Mutating a minibinder against a Thalassospira Impact domain

The binder covers a surface made of a strand, a neighboring helix and the loop that follows that helix. The target is an Impact N-terminal domain-containing protein from Thalassospira, and the binder is a 76-residue minibinder. All structures and binding changes here are computed predictions, and none has been measured.

Target sequence: MQCACLCYPVVMKTIARAAFAETEEKKSRFLAELVPYDHLATRLAELRAAHPKANHHVTAYRYLNDEDQLIEHGKDDGEPSGTSGVPCLKVLQGRDLINVAVIVTRYFGGVKLGTGGLVRAYSGAANAVCSVADFIDYVPKAEAELFAGFSDAGTLEQACAQDGITVLDRQFDSMGTHIRISGPKDLVAELAGRFPIHRD

Starting binder: MRRIIIRGAADPEKAREFVEAAKLLREELERSEGRPAEIEEGVTPDGVVVRFVFDSDLSVDEIVRRLDEKKERVRR

The two are predicted to dock like this:
């Protein structure tokens, strides 16, 4: 087999807006929210304030930091170790989600679920909210400076006019045209190869 | 009894897909377990709400997995 990616590149998904679902297991209520990762700290504080009698606020998240490193975690928030945060995290992993967090607020219903029951209940709540979320493709962004001599300036401008490219700055000097852009990482890398900066 | 309350569907097409998938799941559960599942639709200030109430011995995770399967059939 000679296709390095099997001809189907892995596309991660994210959300632009929050989603909500509620499930019930043996009278325990599980209120699940899926939010953009950037909203996690604020939303968790709001939920703790709005639900002061809730027994647990379990969280899990996956995001790329400023160095494009995957950071992921599941937090049990007082549930038995490994019964809640990790099950939620596994749902996010299985759906290839990035830059998202799930928060599951639990009200105990008076009937114990046991360790296996907790795992299934938290997994179920996370899956329910993911089932209703509106996912969009995750498109990594990058910036680059591009250069063209005067005879190629029109070609550079046409390349920067394509969908997805944002021109951040334009400068002209005695050598040619310099344009700094932002856009999808792979496209920016392609353009940087076609229009390498003048000093090199 | 399992209760799944789903909110936040902003896209009417996704809401329709979900309702149709839920109807398929209801039919399956009624055949296999002989107990009805209920589906309600409503409009609230926060958007469209679709409420599913399943009276089943299946786990919530299994119900959601079957619902996702039905959604794929509806999408085709």
């Amino acid at each position: 087999m000679q296709c390095a990616c099997l001809c189907y590149p892995v596309v991660m998904k994210t959300i632009a807006r929050a989603a909500f679902a509620e499930t019930e297991e043996k009278k325990s209520r599980f209120l699940a929210e899926l939010v953009p990762y950037d909203h996690l700290a604020t939303r968790l504080a709001e939920l703790r304030a709005a639900h002061p009698k809730a027994n647990h606020h379990v969280t899990a998240y996956r995001y790329l930091n400023d160095e494009d490193q995957l950071i992921e975690h599941g937090k049990d928030d007082g549930e038995p170790s490994g019964t809640s945060g990790v099950p939620c995290l596994k749902v996010l992993q299985g759906r290839d989600l990035i830059n998202v967090a799930v928060i599951v607020t639990r009200y105990f219903g008076g009937v114990k679920l046991g360790t296996g029951g907790l795992v299934r209940a938290y997994s179920g709540a996370a899956n329910a909210v993911c089932s209703v979320a509106d996912f969009i493709d995750y498109v990594p962004k990058a910036e680059a400076e591009l250069f063209a001599g005067f005879s190629d300036a029109g070609t550079l401008e046409q390349a920067c006019a394509q969908d997805g490219i944002t021109v951040l700055d334009r400068q002209f000097d005695s050598m040619g045209t310099h344009i700094r852009i932002s856009g999808p990482k792979d496209l920016v890398a392609e353009l940087a190869g076609r229009f390498p900066i003048h000093r090199d | 009894m399992r209760r799944i309350i789903i909110r936040g569907a902003a896209d009417p097409e996704k809401a329709r897909e979900f309702v149709e998938a839920a109807k398929l799941l209801r039919e399956e559960l009624e055949r296999s377990e002989g107990r009805p599942a209920e589906i309600e639709e409503g409009v609230t200030p926060d958007g469209v709400v679709v409420r599913f109430v399943f009276d089943s011995d299946l786990s919530v995770d299994e119900i959601v997995r079957r619902l996702d399967e039905k959604k794929e059939r509806v999408r085709r």

Each mutant is made from, and compared with, the best design so far, called the parent sequence. Target residues are always labeled as such, and all others belong to the binder.

I5M+A10L+D11P is expected to be a far stronger binder than the starting design, which the model cannot place reliably. In the binder's first strand, M5 now pairs its backbone with target E22 and rests against it, while L10 lies on target V132 and D134. P11, in the following loop, also sits against target D134. Removing an aspartate near that acidic residue may relieve repulsion, though the mutations cannot be credited separately. This becomes the parent sequence.

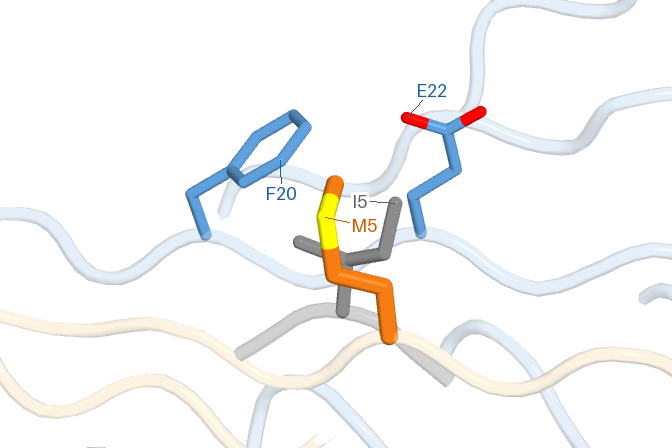
I5M beside target F20 and E22, with the old side chain in gray, the new one in orange and target residues in blue. Only one of the repeated predictions is pictured each time, with dashes for its possible hydrogen bonds; the discussion ignores those that don't recur across predictions.

A9I is predicted to be harmless, with no real gain. Alanine and isoleucine alike only graze target R17 from this strand position, so the added bulk apparently finds little to cover. A9 stays.

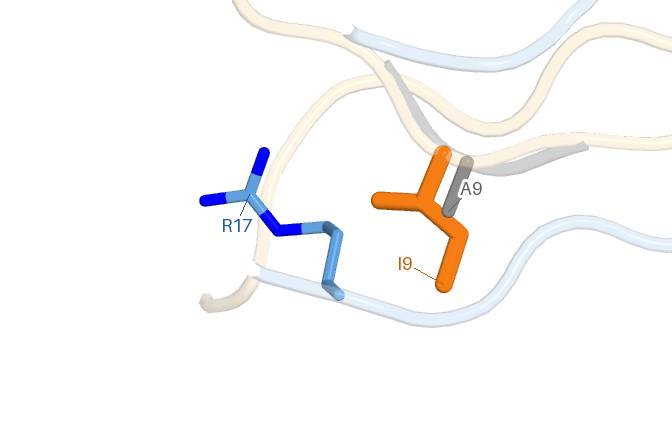
A9I beside target R17.

The calculation favors R7M+L10I+D68E. R7 lay against target F20 and paired with its backbone, whereas M7 contacts target V132, a suitable nonpolar partner. I10 keeps target V132 but leaves target D134. In the second helix, the longer E68 retains the salt bridge to target R95 and also reaches target S131. Elsewhere, I6 gains backbone pairing with target E22, M5 meets target T23, and R3 takes over from R2 the salt bridge to target E25. The benefit may come from this resettling of the strand, and all three mutations are carried forward.

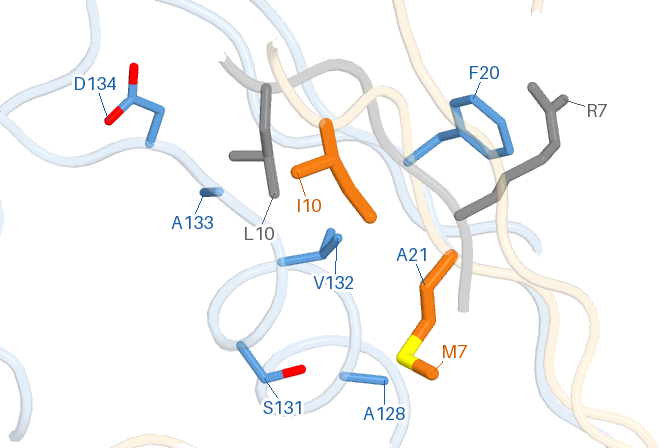
R7M and L10I among target F20, A21, V132 and D134.

G8F+V60N+V64H is far less likely to bind, by the model, and has no dependable bound structure. In the parent sequence, G8 pairs its backbone with target F20. On the second helix, V60 sits against target T23 and G124, and V64 against target N127 and A128. Polar replacements may suit these close contacts poorly, or phenylalanine may crowd the strand. The mutant is discarded.

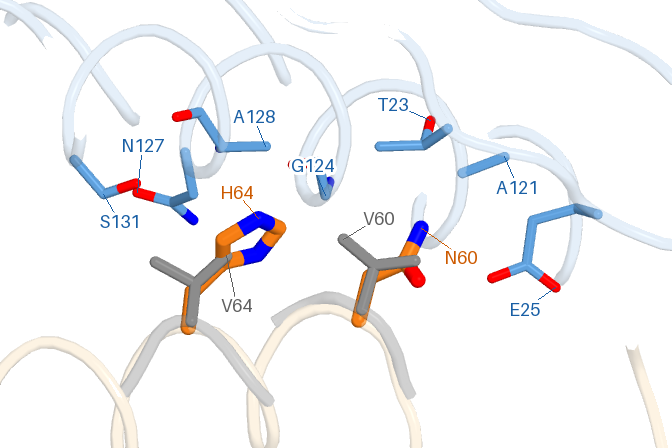
V64H and V60N laid onto the parent's pose, near target T23, G124, N127 and A128.

D61M is predicted to be helpful. D61, on the second helix, touched target S123 and hydrogen-bonded to target S123, N127 and the backbone of target G124. Methionine gives up those bonds and lies against the same residues. A plausible reading is that covering this helix surface is worth more than polar bonds that require stripping water from a carboxylate. M61 joins the parent sequence.

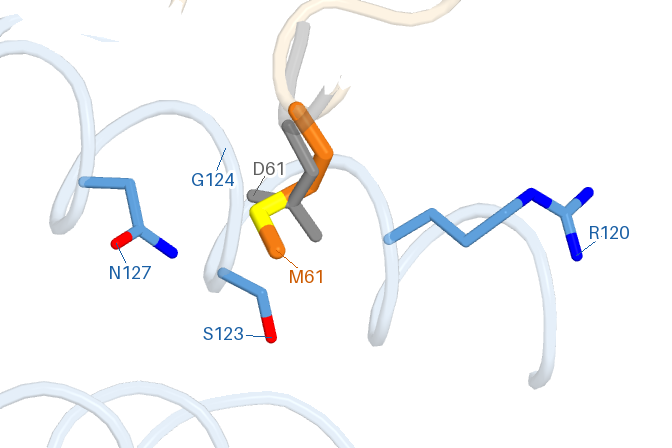
D61M with target R120, S123, G124 and N127.

I6M+M61Q+V64L is strongly disfavored by the calculation. M6 keeps backbone pairing with target E22 but shifts its packing from that residue to target F20. Q61 trades methionine's contacts for a hydrogen bond to the backbone of target R120, while L64 touches the same residues as valine did. R3 loses its bond to the backbone of target E24, V60 leaves target E25, and E68 loses its salt bridge to target R95. These scattered losses suggest a poorer overall fit, and none of the mutations is kept.

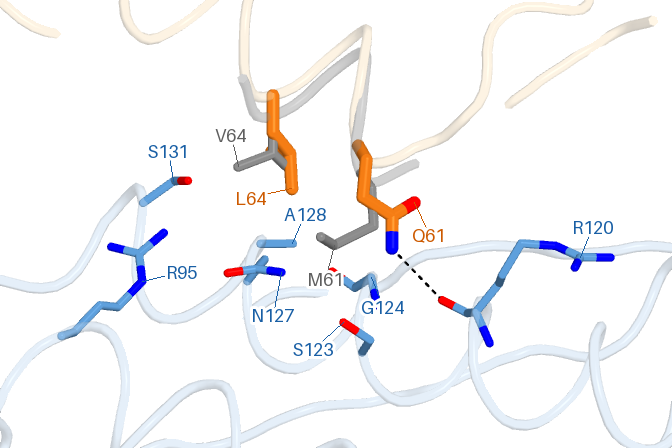
V64L and M61Q near target R95, R120, N127 and A128.

With I6L+I10L, the design is expected to be a stronger binder. I6 lay along target E22, whereas L6 contacts target A128 and V132, a nonpolar helix patch well suited to leucine. The restored L10 moves from target V132 to target D134. R2 also replaces R3 in bonding to the backbone of target E24 and forming the salt bridge to target E25, while M5 leaves target T23. Since the side chains only change their branching, shape probably explains the gain. Both leucines are carried forward.

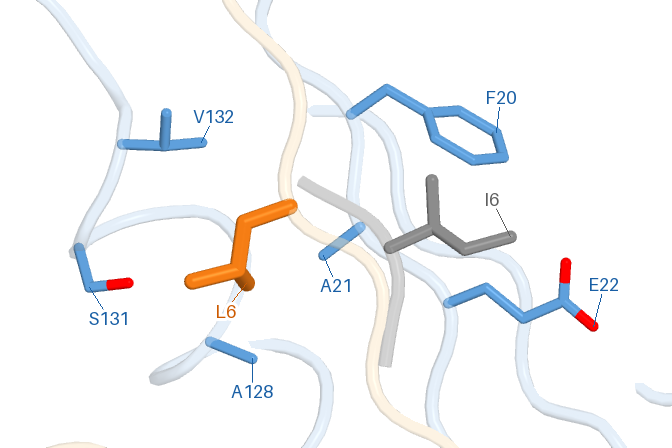
I6L with target F20, E22, A128 and V132.

P11R is neither favored nor disfavored by the calculation. Arginine keeps the loop's contact with target D134, adds a hydrogen bond and a salt bridge to it, and bonds to the backbone of target F135. However, K14 in the first helix loses its own salt bridge and hydrogen bond to those residues. One basic side chain seems simply to replace another, and P11 stays.

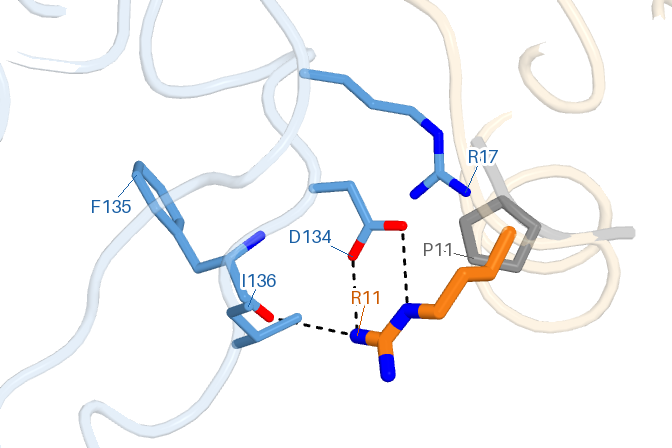
P11R with target R17, D134, F135 and I136.

M5I+M7A+M61E is about as likely to bind as the parent sequence, by the model. I5 preserves the contacts with target E22 and adds one with target F20. M7 in this parent lies on target F20 and pairs with its backbone, and alanine does both too, suggesting that a long side chain is optional. E61 loses methionine's remaining contact, with target N127, a loss that is either cheap or offset by the other mutations. The parent sequence is retained.

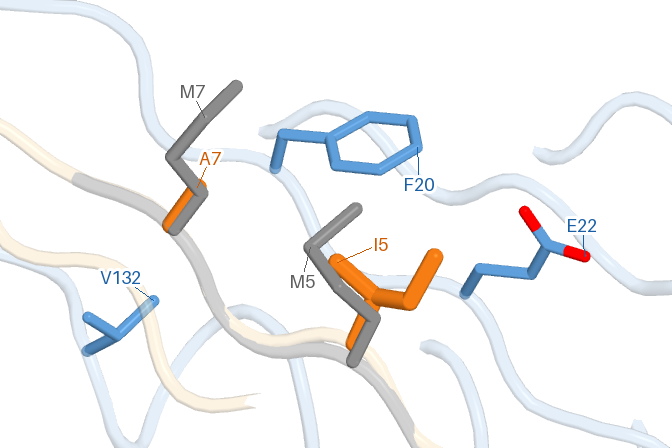
M5I and M7A with target F20, E22 and V132.

I4Y+L6T is predicted to be very harmful. I4 rested on target T23, but the larger Y4 lies against target E22 and E24, hydrogen-bonding to the former. T6 leaves target A128 and V132 and pairs its backbone with target E22. The binder shifts, and R2 loses target E24 and E25, although R3 picks up the salt bridge and M7 reaches target A21 and V132. The original aliphatic pair probably helps hold the strand in place, and it is kept.

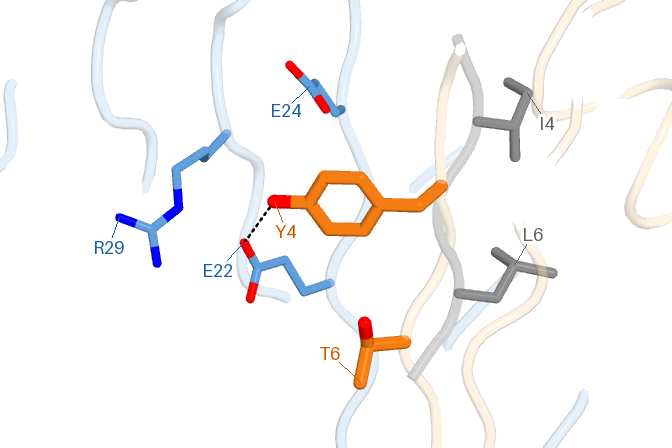
L6T and I4Y near target E22, E24 and R29, with the old binder laid onto the new pose.

R3M alone is expected to give a much weaker binder. R3 used its backbone to hydrogen-bond with target E24, whereas M3 settles against target T23 and A128. R2 loses target E24 and I4 loses target T23, and a regained salt bridge from E68 to target R95 does not make up for it. The nonpolar side chain may draw this end of the strand out of alignment, so a residue's identity can matter even when its bonds come from the backbone. R3 stays.

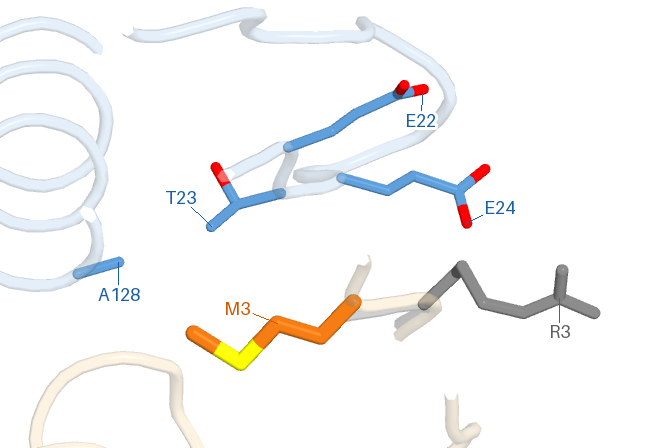
R3M with target E22, T23, E24 and A128.

M1G+R3L+I4V is heavily disfavored by the calculation. The terminal M1 only brushed target E24, and glycine makes no lasting contact. L3 loses the pairing with target E24, and V4 leaves target T23 to pair with target E22. As the binder shifts, the backbones of R2 and L6 pair with target E24 and F20 respectively, and R2 loses its salt bridge to target E25. The strand appears to have slipped by one residue, consistent with a nonpolar position 3 being disruptive. The mutant is dropped.

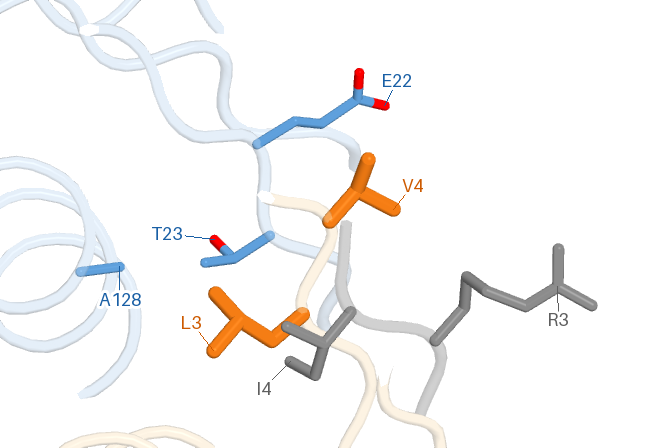
R3L and I4V near target E22, T23 and A128, with the old binder laid onto the new pose.

I4N+L10I+V64T is much less likely to bind, by the model. N4 only skims the target strand, where isoleucine rested on target T23. T64 keeps target N127 but loses target A128, and I10 moves from target D134 to target V132. R2 again surrenders target E24 and E25, with R3 taking the salt bridge. Since I10 was present in earlier parents, the polar residues at 4 and 64 are the likelier causes, though I10 may contribute. Nothing is carried forward.

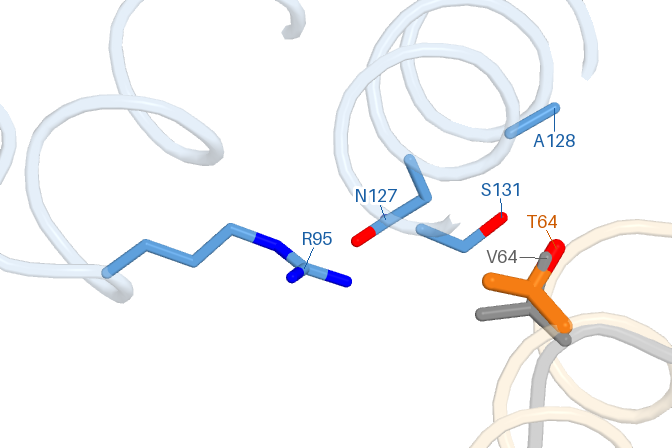
V64T with target R95, N127, A128 and S131.

M7Q+L10K+V60Y is expected to be a far weaker binder. Q7 keeps backbone pairing with target F20 but no longer lies against it. K10 leaves target D134 and bonds to the backbones of target V132 and A133. Y60 retains valine's contacts and adds a hydrogen bond to the backbone of target E24, while R2 and R3 each lose a bond to that residue and I4 leaves target T23. The bulky ring may be displacing the binder's own strand. The parent sequence stands.

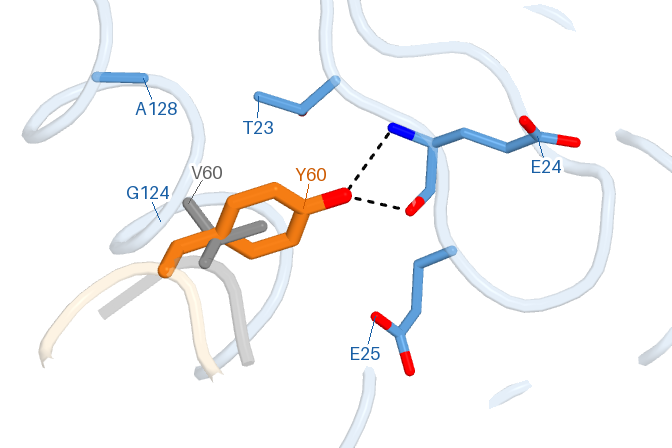
V60Y with target T23, E24, E25, G124 and A128.

R2N+M5H+E68L is predicted to be severely harmful. The short, neutral N2 cannot reproduce arginine's salt bridge to target E25 and hardly reaches target E24, to which R3 also loses a hydrogen bond. H5 keeps backbone pairing with target E22 but loses the packing. L68 and F18 gain contact with target S131, apparently too little to offset the losses along the strand. The mutant is set aside.

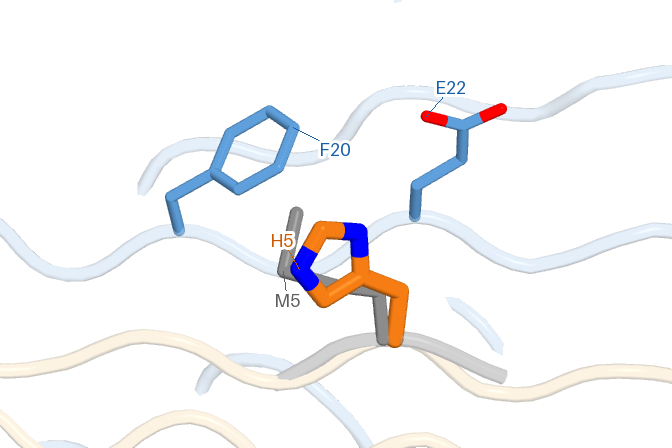
M5H beside target F20 and E22.

E68D leaves the expected binding strength about the same. In this parent sequence, E68 has no salt bridge to target R95 and only grazes target S131, and aspartate is marginal to both. There seems to be little to lose by shortening it, and E68 stays.

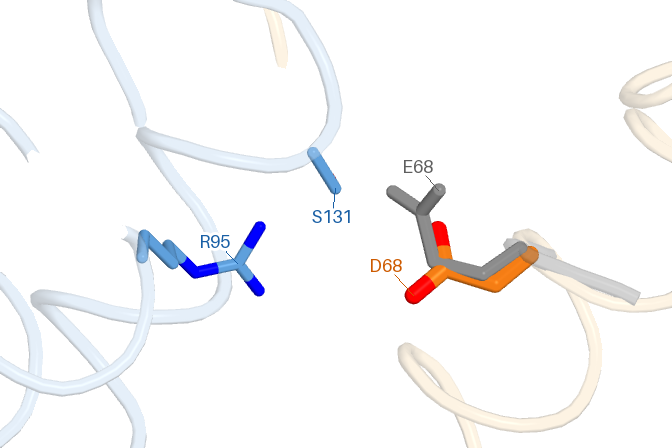
E68D with target R95 and S131.

I39V is predicted to be harmless but no help. Neither side chain makes a lasting target contact from this position in the second strand, which probably explains the indifference. I39 stays.

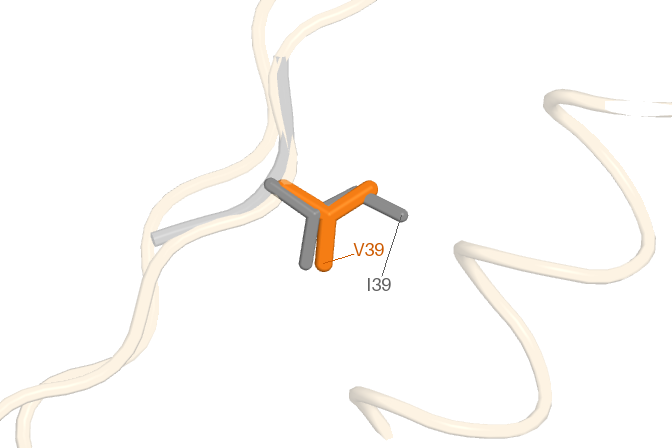
I39V, with no target residue close enough to be drawn.

The best design overall is the parent sequence established by I6L+I10L. It differs from the start by I5M+I6L+R7M+A10L+D11P+D61M+D68E, has a confidently modelled interface, and is expected to be a far stronger binder.

Final binder: MRRIMLMGALPPEKAREFVEAAKLLREELERSEGRPAEIEEGVTPDGVVVRFVFDSDLSVMEIVRRLEEKKERVRR

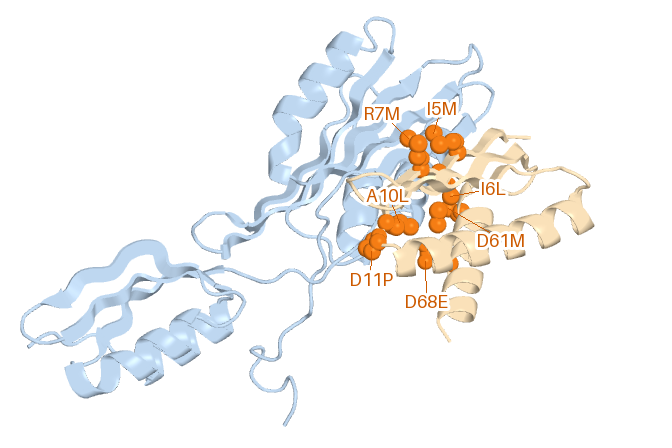
The final complex, with the target pale blue, the binder pale orange and the side chains that differ from the start as orange spheres.

The predictions favor a binder whose first strand pairs with the target's, joining the backbones of positions 3, 5 and 7 to target E24, E22 and F20. They favor arginine at 2, reaching acidic target E24 and E25, and arginine over a nonpolar residue at 3. Medium-sized aliphatic side chains suit the positions in between, with I4 on target T23 and L6 on target A128 and V132. Positions 5 and 7 tolerate other nonpolar residues. Farther along, L10, P11 and K14 meet target D134, where another basic residue adds no predicted benefit, and F18 covers target V132.

On the second helix, the predictions favor compact valines at 60 and 64, against target G124 and A128, and methionine over aspartate at 61, while K71 bonds to the backbone of target S131. Bulkier or polar residues at 4, 60 and 64 look best avoided, although they were tried only in combinations. Above all, the predictions disfavor gaining a new contact at the cost of pulling the start of the binder's strand away from target E24.